The target is a LuxR family transcriptional regulator from unclassified Gemmatimonadota, possibly a single domain of it.

Target sequence: MDRKAAIRQYKETPRTMGVAVLRNARNGKAFVFAGRDISSLINRNQAQLRLKGHSNRVLQEEWNTMGQECFTFEVVDTLTPPADAPAYDPTEDLKALEALWMEKLAPYEPAGYHRPPRIRG

Starting nanobody (VHH) binder, numbered sequentially along the chain: QVQLQESGGGLVQAGGSLRLSCAASGSTISDKRVGWYRQAPGKQREFVAISNRYGEAYAGSVKGRFTISRDNAKNTVYLQMNSLEPEDTAVYYCNVAYKYDQYWGQGTQVTVSA

Predicted complex (target, then binder):
């Protein structure tokens, strides 16, 4: 009897560099994060929150008490390396992009989940 | 169909200034992220400056010397480069991005002589 393994036509999910925002719909607080694989980073944040191991203590407490249904993740910006420069180090670029979103959203305590900067500038 | 055309490059002495322009066609830039990148021969392309409707950010090596700006009515992005140094010698590329779409120009050469 032939067994045909399901031919899984998984398109390799494109790795997308970018910035995402987690929002608490109940109070409007936001958590901004950026990475070289933003989909994987979203999944990691969700897993950490579900397992009660997220490093942001206030976010974790609100996730636990208000429920995950109050939270949404959205990719808000992306970076695509130029095709003619594939050995591109996006470190400064991603930091700059994240900084633009931090400035736009101002997601600092008590209005957001980020601690305010200790020194301005 | 978005096309970007850089201009304003050239030869300049150290300490001098140049203003690069990037004219966009095929789409408006007012709601998009714009940026400048540069690539010296034999080196990786590096970030110089980005701007969106809310703010600007710069690479550490150019902060305080370079200014990104835009004129939405002319659909044009600018890079004002002051206090130029020989290390700024590169081809400068304009970039426009929106969500998952990104567009690049063909580049303009900037050469800074000692």
């Amino acid at each position: 009897m032939d067994r045909k393994a399901a031919i899984r036509q998984y398109k390799e999910t494109p790795r997308t560099m970018g910035v995402a925002v987690l929002r608490n719909a109940r109070n409007g607080k936001a958590f901004v994060f950026a990475g070289r694989d933003i989909s994987s980073l979203i999944n990691r944040n969700q897993a950490q929150l579900r397992l009660k191991g997220h490093s942001n203590r206030v976010l974790q407490e609100e996730w636990n008490t208000m429920g995950q249904e109050c939270f949404t993740f959205e990719v808000v910006d992306t970076l695509t390396p130029p095709a003619d420069a594939p050995a591109y180090d996006p470190t400064e670029d991603l930091k700059a992009l994240e900084a633009l979103w931090m400035e736009k959203l101002a997601p600092y305590e008590p209005a957001g989940y980020h601690r305010p900067p200790r020194i301005r500038g | 169909q978005v096309q970007l055309q850089e201009s304003g490059g050239g030869l300049v002495q150290a300490g001098g200034s140049l203003r690069l322009s990037c004219a966009a066609s095929g789409s408006t830039i007012s709601d998009k992220r714009v940026g400048w990148y540069r690539q010296a021969p034999g080196k990786q392309r590096e970030f110089v400056a980005i701007s969106n409707r809310y703010g600007e950010a710069y690479a550490g090596s150019v902060k305080g010397r370079f200014t990104i700006s835009r004129d939405n009515a002319k659909n044009t992005v600018y890079l004002q480069m002051n206090s130029l140094e020989p290390e700024d010698t590169a081809v400068y590329y304009c970039n426009v991005a929106y969500k998952y779409d990104q567009y690049w120009g063909q580049g303009t050469q900037v050469t800074v002589s000692a």

All structures and binding effects described here are computational predictions, not measurements.

In round 1, the CDR3 edit Y100F is predicted to leave binding about unchanged. Binder Tyr100 rests against target Thr16 and Thr78, whereas phenylalanine lies against target Val75 and Thr78, and binder Lys99 gains a salt bridge to target Glu74. The tyrosine hydroxyl appears dispensable. The starting design remains the reference, the best design so far, on which each new edit is made.

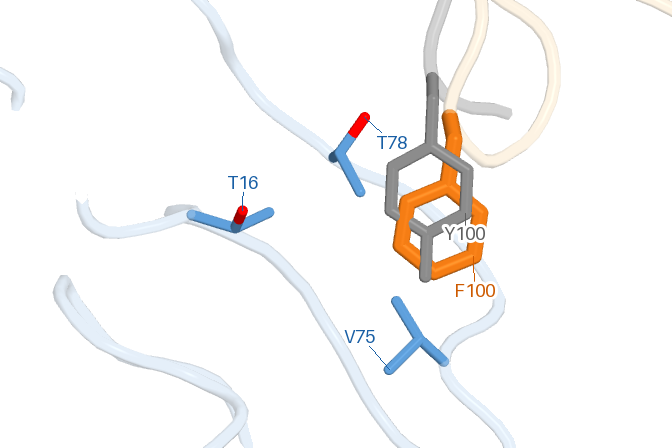
Y100F beside target Thr16, Val75 and Thr78, with the old side chain gray, the new one orange and target residues blue. The close-ups each come from a single predicted structure, whose polar contacts are dashed; the text goes by what most predictions agree on, which may be fewer bonds.

Round 2 tests Q102Y, also in CDR3, which is predicted to weaken binding. Binder Gln102 hydrogen-bonds to the backbone of target Thr78 and lies along target Leu79 and Thr80. Tyrosine covers the same stretch without the hydrogen bond, suggesting that packing alone does not replace a polar link to this strand.

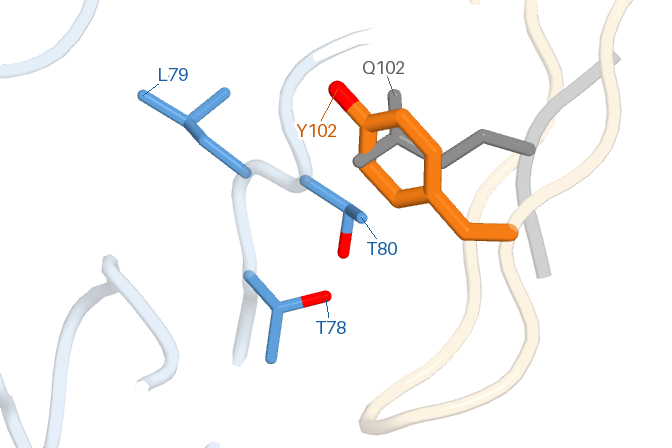
Q102Y with target Thr78, Leu79 and Thr80.

The CDR1 edit R33I, in round 3, is predicted to weaken binding greatly. Binder Arg33 forms a salt bridge with target Asp77, hydrogen-bonds to the backbone of target Thr78 and leans on target Leu97, linking a strand to a helix. The variant cannot be placed reliably on the target, plausibly because isoleucine lacks the charge, reach and hydrogen-bond donors of arginine.

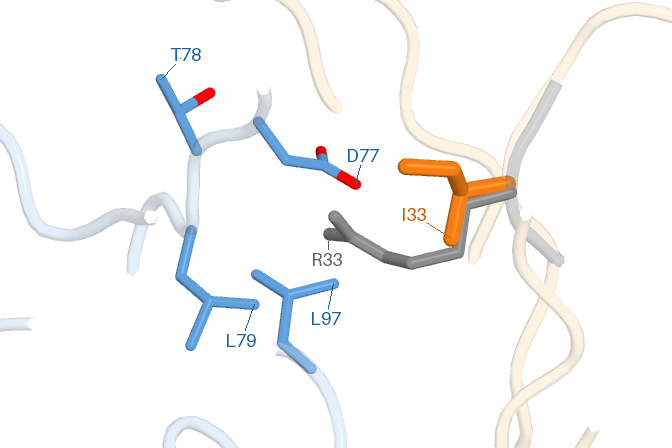
R33I laid onto the reference pose, with target Asp77, Thr78, Leu79 and Leu97.

Round 4 introduces A59N in CDR2 and is predicted to weaken binding sharply. Binder Ala59 only grazes target Glu92, and the asparagine variant has no dependable binding geometry. So marginal a contact does not explain so large an effect.

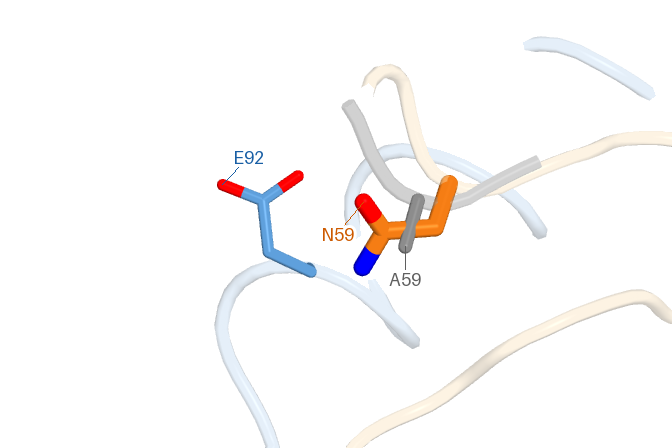
A59N with target Glu92.

In round 5, Y100S is predicted to weaken binding. Where the binder's tyrosine ring lies against target Thr16 and Thr78, serine scarcely reaches Thr78. Hydrogen bonds also disappear elsewhere, between binder Gln44 and the backbone of target Ala87, and between the backbone of binder Gly60 and target Glu92. Set beside the neutral phenylalanine edit, this suggests that the aromatic ring is the useful part of the residue.

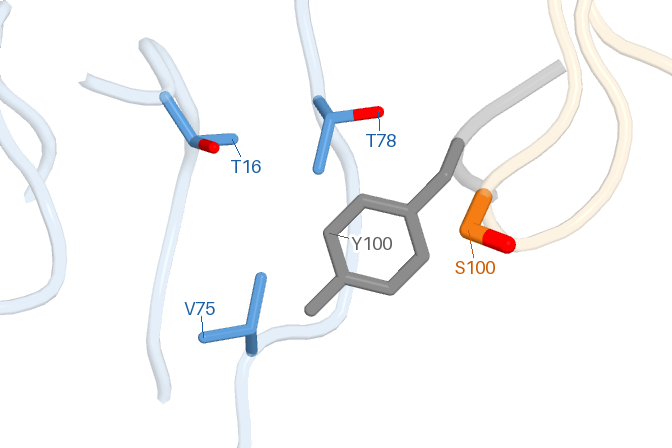
Y100S with target Thr16, Val75 and Thr78.

Y100P, the edit in round 6, is also predicted to weaken binding. The modelled complex is too uncertain to show what replaces the ring's contacts with target Thr16 and Thr78. Proline offers no aromatic surface and restricts the backbone, either of which could disturb the fit of CDR3.

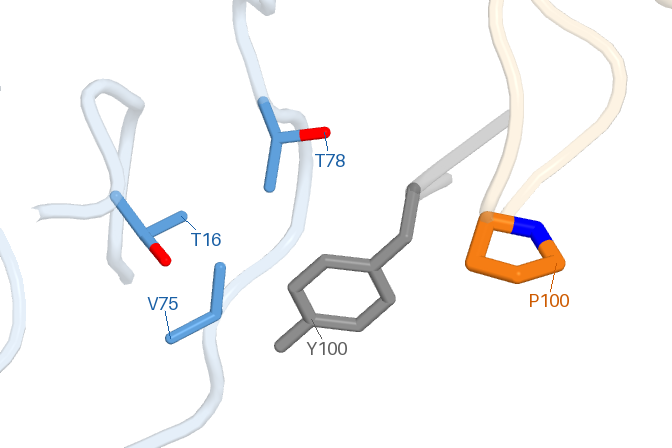
Y100P with target Thr16, Val75 and Thr78.

Round 7 combines I50Y+A59P in CDR2, a pair predicted to weaken binding severely. Binder Ile50 sits on a hydrophobic helical patch formed by target Ala96, Leu97 and Leu100, while binder Ala59 lies at the fringe near target Glu92. No reliable placement emerges for the variant. Tyrosine may crowd the helix, or proline may strain the binder's backbone, but the effects cannot be separated.

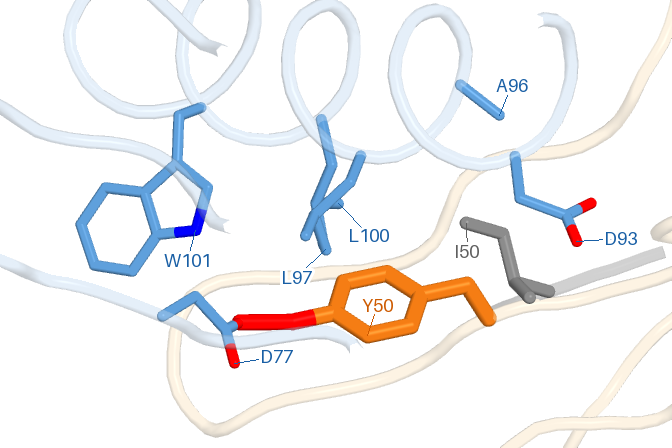
I50Y with target Asp77, Asp93, Ala96, Leu97, Leu100 and Trp101.

Round 8 combines I50V+Q102H, a pair predicted to strengthen binding. The smaller valine at binder position 50 keeps contact with target Leu100 but gives up Ala96 and Leu97. Binder His102 preserves glutamine's hydrogen bond to the backbone of target Thr78 and its packing against target Leu79 and Thr80, and adds hydrogen bonds to the Thr78 and Thr80 side chains.

Elsewhere, binder Arg33 settles against target Asp77, binder Asn52 meets target Leu100, and binder Lys99 forms a salt bridge with target Glu74, while binder Gln44 loses its hydrogen bond to target Ala87. Histidine's ring nitrogens seem well suited to the threonine hydroxyls, although neither edit can be credited alone. Both are carried forward in the new reference.

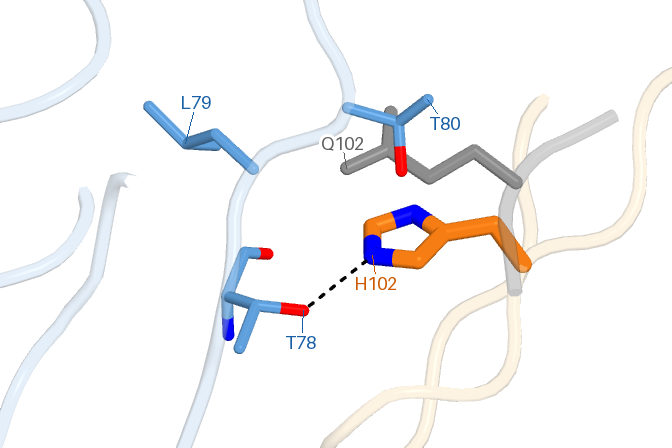
Q102H with target Thr78, Leu79 and Thr80.

In round 9, the CDR3 edit K99L is predicted to strengthen binding. Binder Lys99 pairs with target Glu74 and uses its backbone to hydrogen-bond with both the backbone and side chain of target Thr78. Leucine loses the salt bridge and the backbone-to-backbone bond, keeps the bond to the threonine side chain, and packs against target Val76. Covering this nonpolar strand residue may be worth more than a charge pair that competes with water. The edit joins the reference.

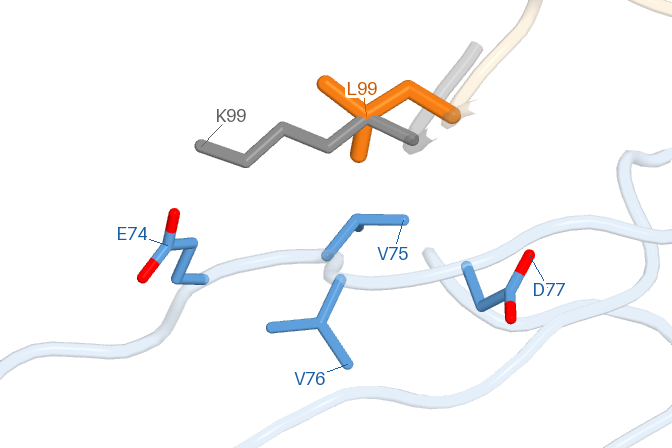
K99L with target Glu74, Val75, Val76 and Asp77.

Round 10 makes the CDR2 edit Y54S, which is predicted to weaken binding greatly. Binder Tyr54 lies against Lys104 on the target helix, and serine touches both target Trp101 and Lys104. The contacts alone do not account for the drop, but serine probably buries much less surface than an aromatic ring.

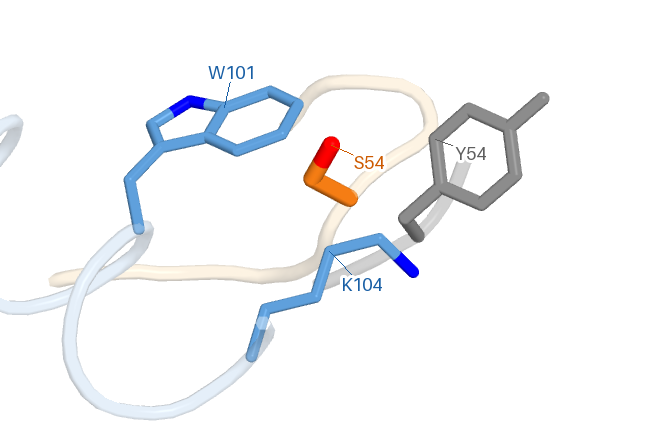
Y54S with target Trp101 and Lys104, the old binder laid onto the new pose.

At the same position, Y54L in round 11 is predicted to weaken binding, though less than serine. Leucine reaches target Leu100 and Trp101 as well as Lys104, and binder Ala57 gains contact with target Leu100. Touching more residues is evidently not enough. An aliphatic side chain may suit this largely nonpolar patch while only partly replacing a flat ring.

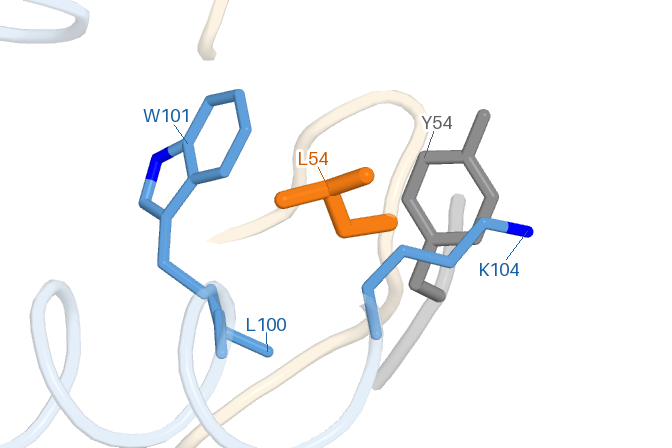
Y54L with target Leu100, Trp101 and Lys104.

In round 12, R33Q is predicted to weaken binding sharply. The variant lacks a trustworthy pose, whereas binder Arg33 in the reference engages target Asp77, Thr78 and Leu97. Glutamine can donate hydrogen bonds but is shorter and neutral. Together with the isoleucine result, this points to a need for arginine's charge and length opposite target Asp77.

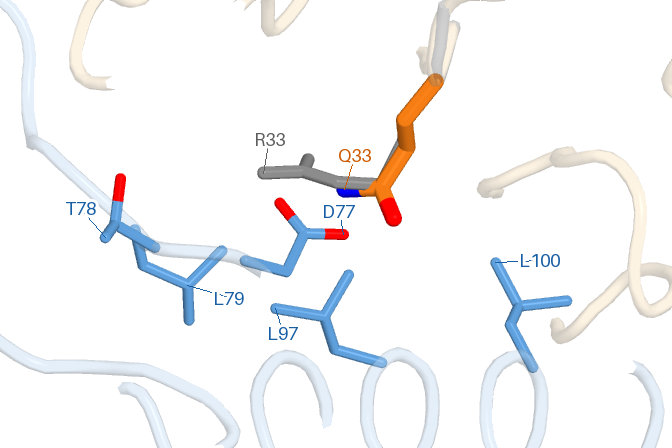
R33Q laid onto the reference pose, with target Asp77, Thr78, Leu79, Leu97 and Leu100.

Y54Q follows in round 13 and is predicted to weaken binding severely. The edit removes the binder ring that rests on target Lys104, and the resulting complex is too uncertain for new contacts to be assigned. As with serine, a polar side chain without a ring seems a poor match for this part of the helix.

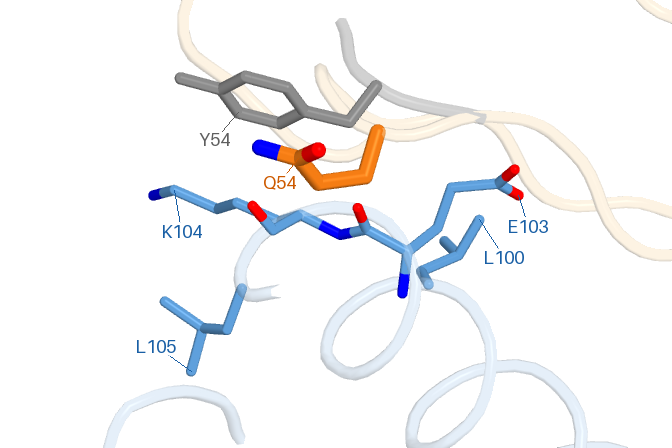
Y54Q laid onto the reference pose, with target Leu100, Glu103, Lys104 and Leu105.

Round 14 tests Y54W, which is predicted to strengthen binding. Where tyrosine meets only target Lys104, tryptophan spreads across target Leu100, Trp101 and Lys104 and hydrogen-bonds to the Leu100 backbone. Binder His102 also gains packing against target Thr78, while binder Asn52 loses its packing against target Leu100. The indole combines a broad nonpolar face with an NH donor, which may explain its advantage over the other residues tried here. Trp54 is kept in the new reference.

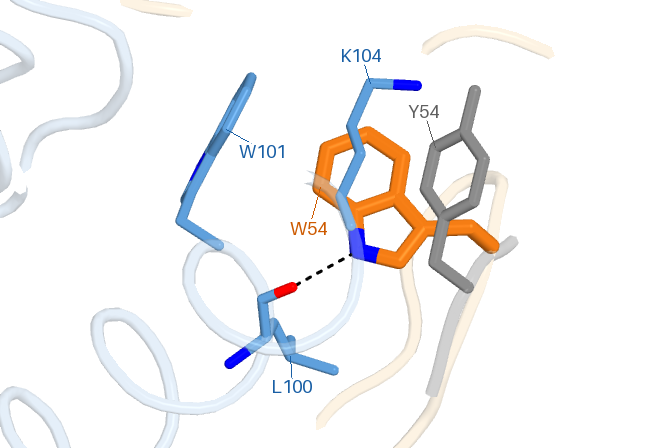
Y54W with target Leu100, Trp101 and Lys104.

The CDR2 edit A57G, in round 15, is predicted to weaken binding. Binder Ala57 sits against target Ala96, whereas glycine merely brushes target Leu100, and binder Trp54 loses its own packing against that leucine. The alanine methyl probably fills a small space beside the helix, and the added flexibility of glycine may also loosen the loop.

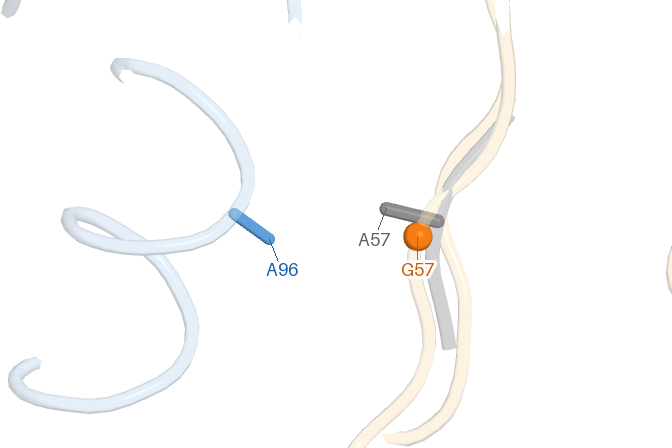
A57G with target Ala96.

In round 16, N52F in CDR2 is predicted to weaken binding greatly. Binder Asn52 makes only glancing contact with target Leu100, and the phenylalanine variant cannot be positioned with confidence. The contacts offer no clear cause, although there may be too little room for a bulky ring.

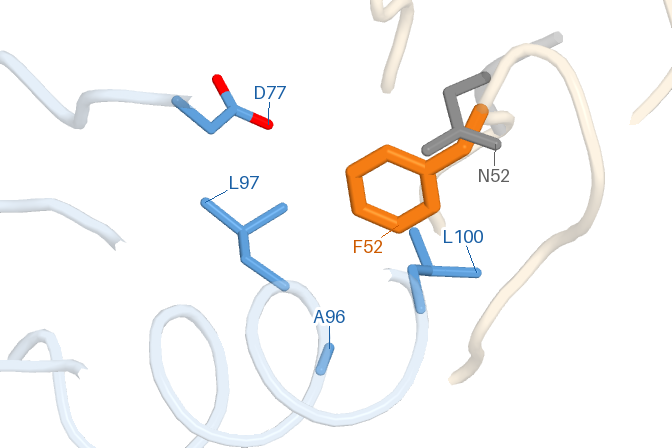
N52F laid onto the reference pose, with target Asp77, Ala96, Leu97 and Leu100.

Round 17 combines R33S+W54K and is predicted to weaken binding sharply. The binder loses both the arginine that pairs with target Asp77 and the indole that covers target Leu100, Trp101 and Lys104, and no reliable complex results. Serine cannot form the salt bridge, and lysine would bring a positive charge near target Lys104. Both explanations fit earlier rounds, but the share of each edit is unknown.

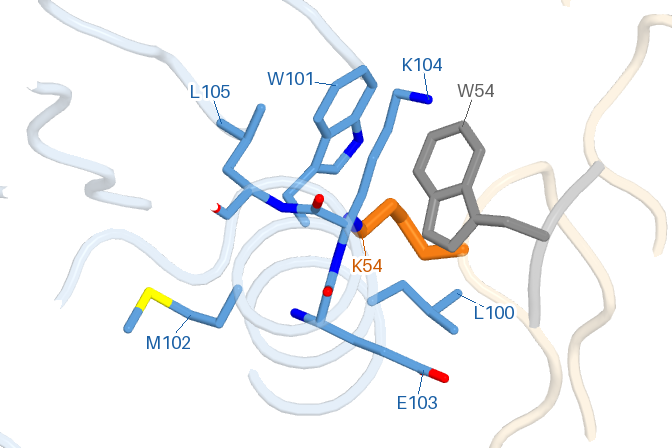
W54K laid onto the reference pose, with target residues Leu100 through Leu105.

In round 18, the CDR2 edit E56S is predicted to have little effect on binding. Glutamate and serine at binder position 56 each barely reach target Leu100, so the side chain and its charge appear to contribute little. The edit is not carried forward.

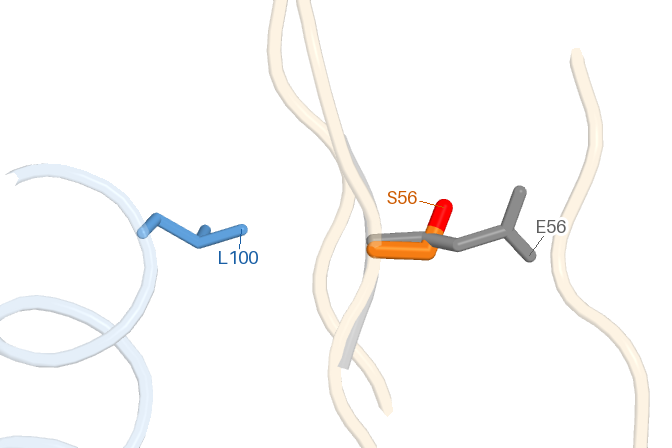
E56S with target Leu100.

The best design is the reference established in round 14, carrying I50V+Y54W+K99L+Q102H. It is predicted to bind far more strongly than the starting nanobody, and its interface is modelled with confidence.

Final sequence: QVQLQESGGGLVQAGGSLRLSCAASGSTISDKRVGWYRQAPGKQREFVAVSNRWGEAYAGSVKGRFTISRDNAKNTVYLQMNSLEPEDTAVYYCNVAYLYDHYWGQGTQVTVSA

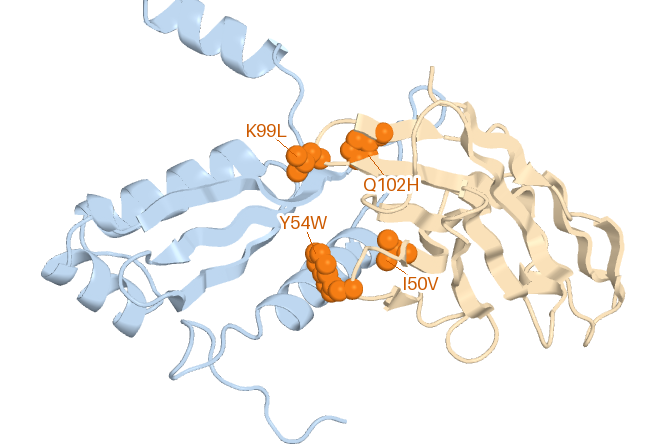
The whole final complex, with the target pale blue, the binder pale orange and side chains that differ from the start as orange spheres.

The predictions favor a binder that holds both the target strand from Val75 to Leu79 and the helical face from Glu92 to Lys104. Along the strand, they favor arginine at binder position 33 to pair with target Asp77, leucine at 99 to cover target Val76, and an aromatic ring at 100 against target Thr78. Binder position 102 appears to need a side chain that hydrogen-bonds to the same threonine, with histidine favored in combination with valine at 50. On the helix, the preference is for tryptophan at binder position 54, spanning target Leu100, Trp101 and Lys104, and for alanine over glycine at binder position 57, against target Ala96.

The binder's framework completes the modelled interface, though no edit tests it. Binder Tyr37 hydrogen-bonds to target Asp93, binder Phe47 lies along the helix, and binder Arg45 forms a salt bridge with target Asp84. Binder Gln44, Gly60 and Trp104 meet target Ala87, Glu92 and Pro82, respectively.

On the binder, the predictions disfavor replacing Arg33, removing the aromatic ring at 54 or 100, and placing tyrosine at 102 or glycine at 57. They also disfavor N52F, A59N and the pair I50Y+A59P. Light contact does not mean that a position is free to vary, since binder position 56 tolerates serine while the larger residues tried at 52 and 59 are predicted to weaken binding greatly.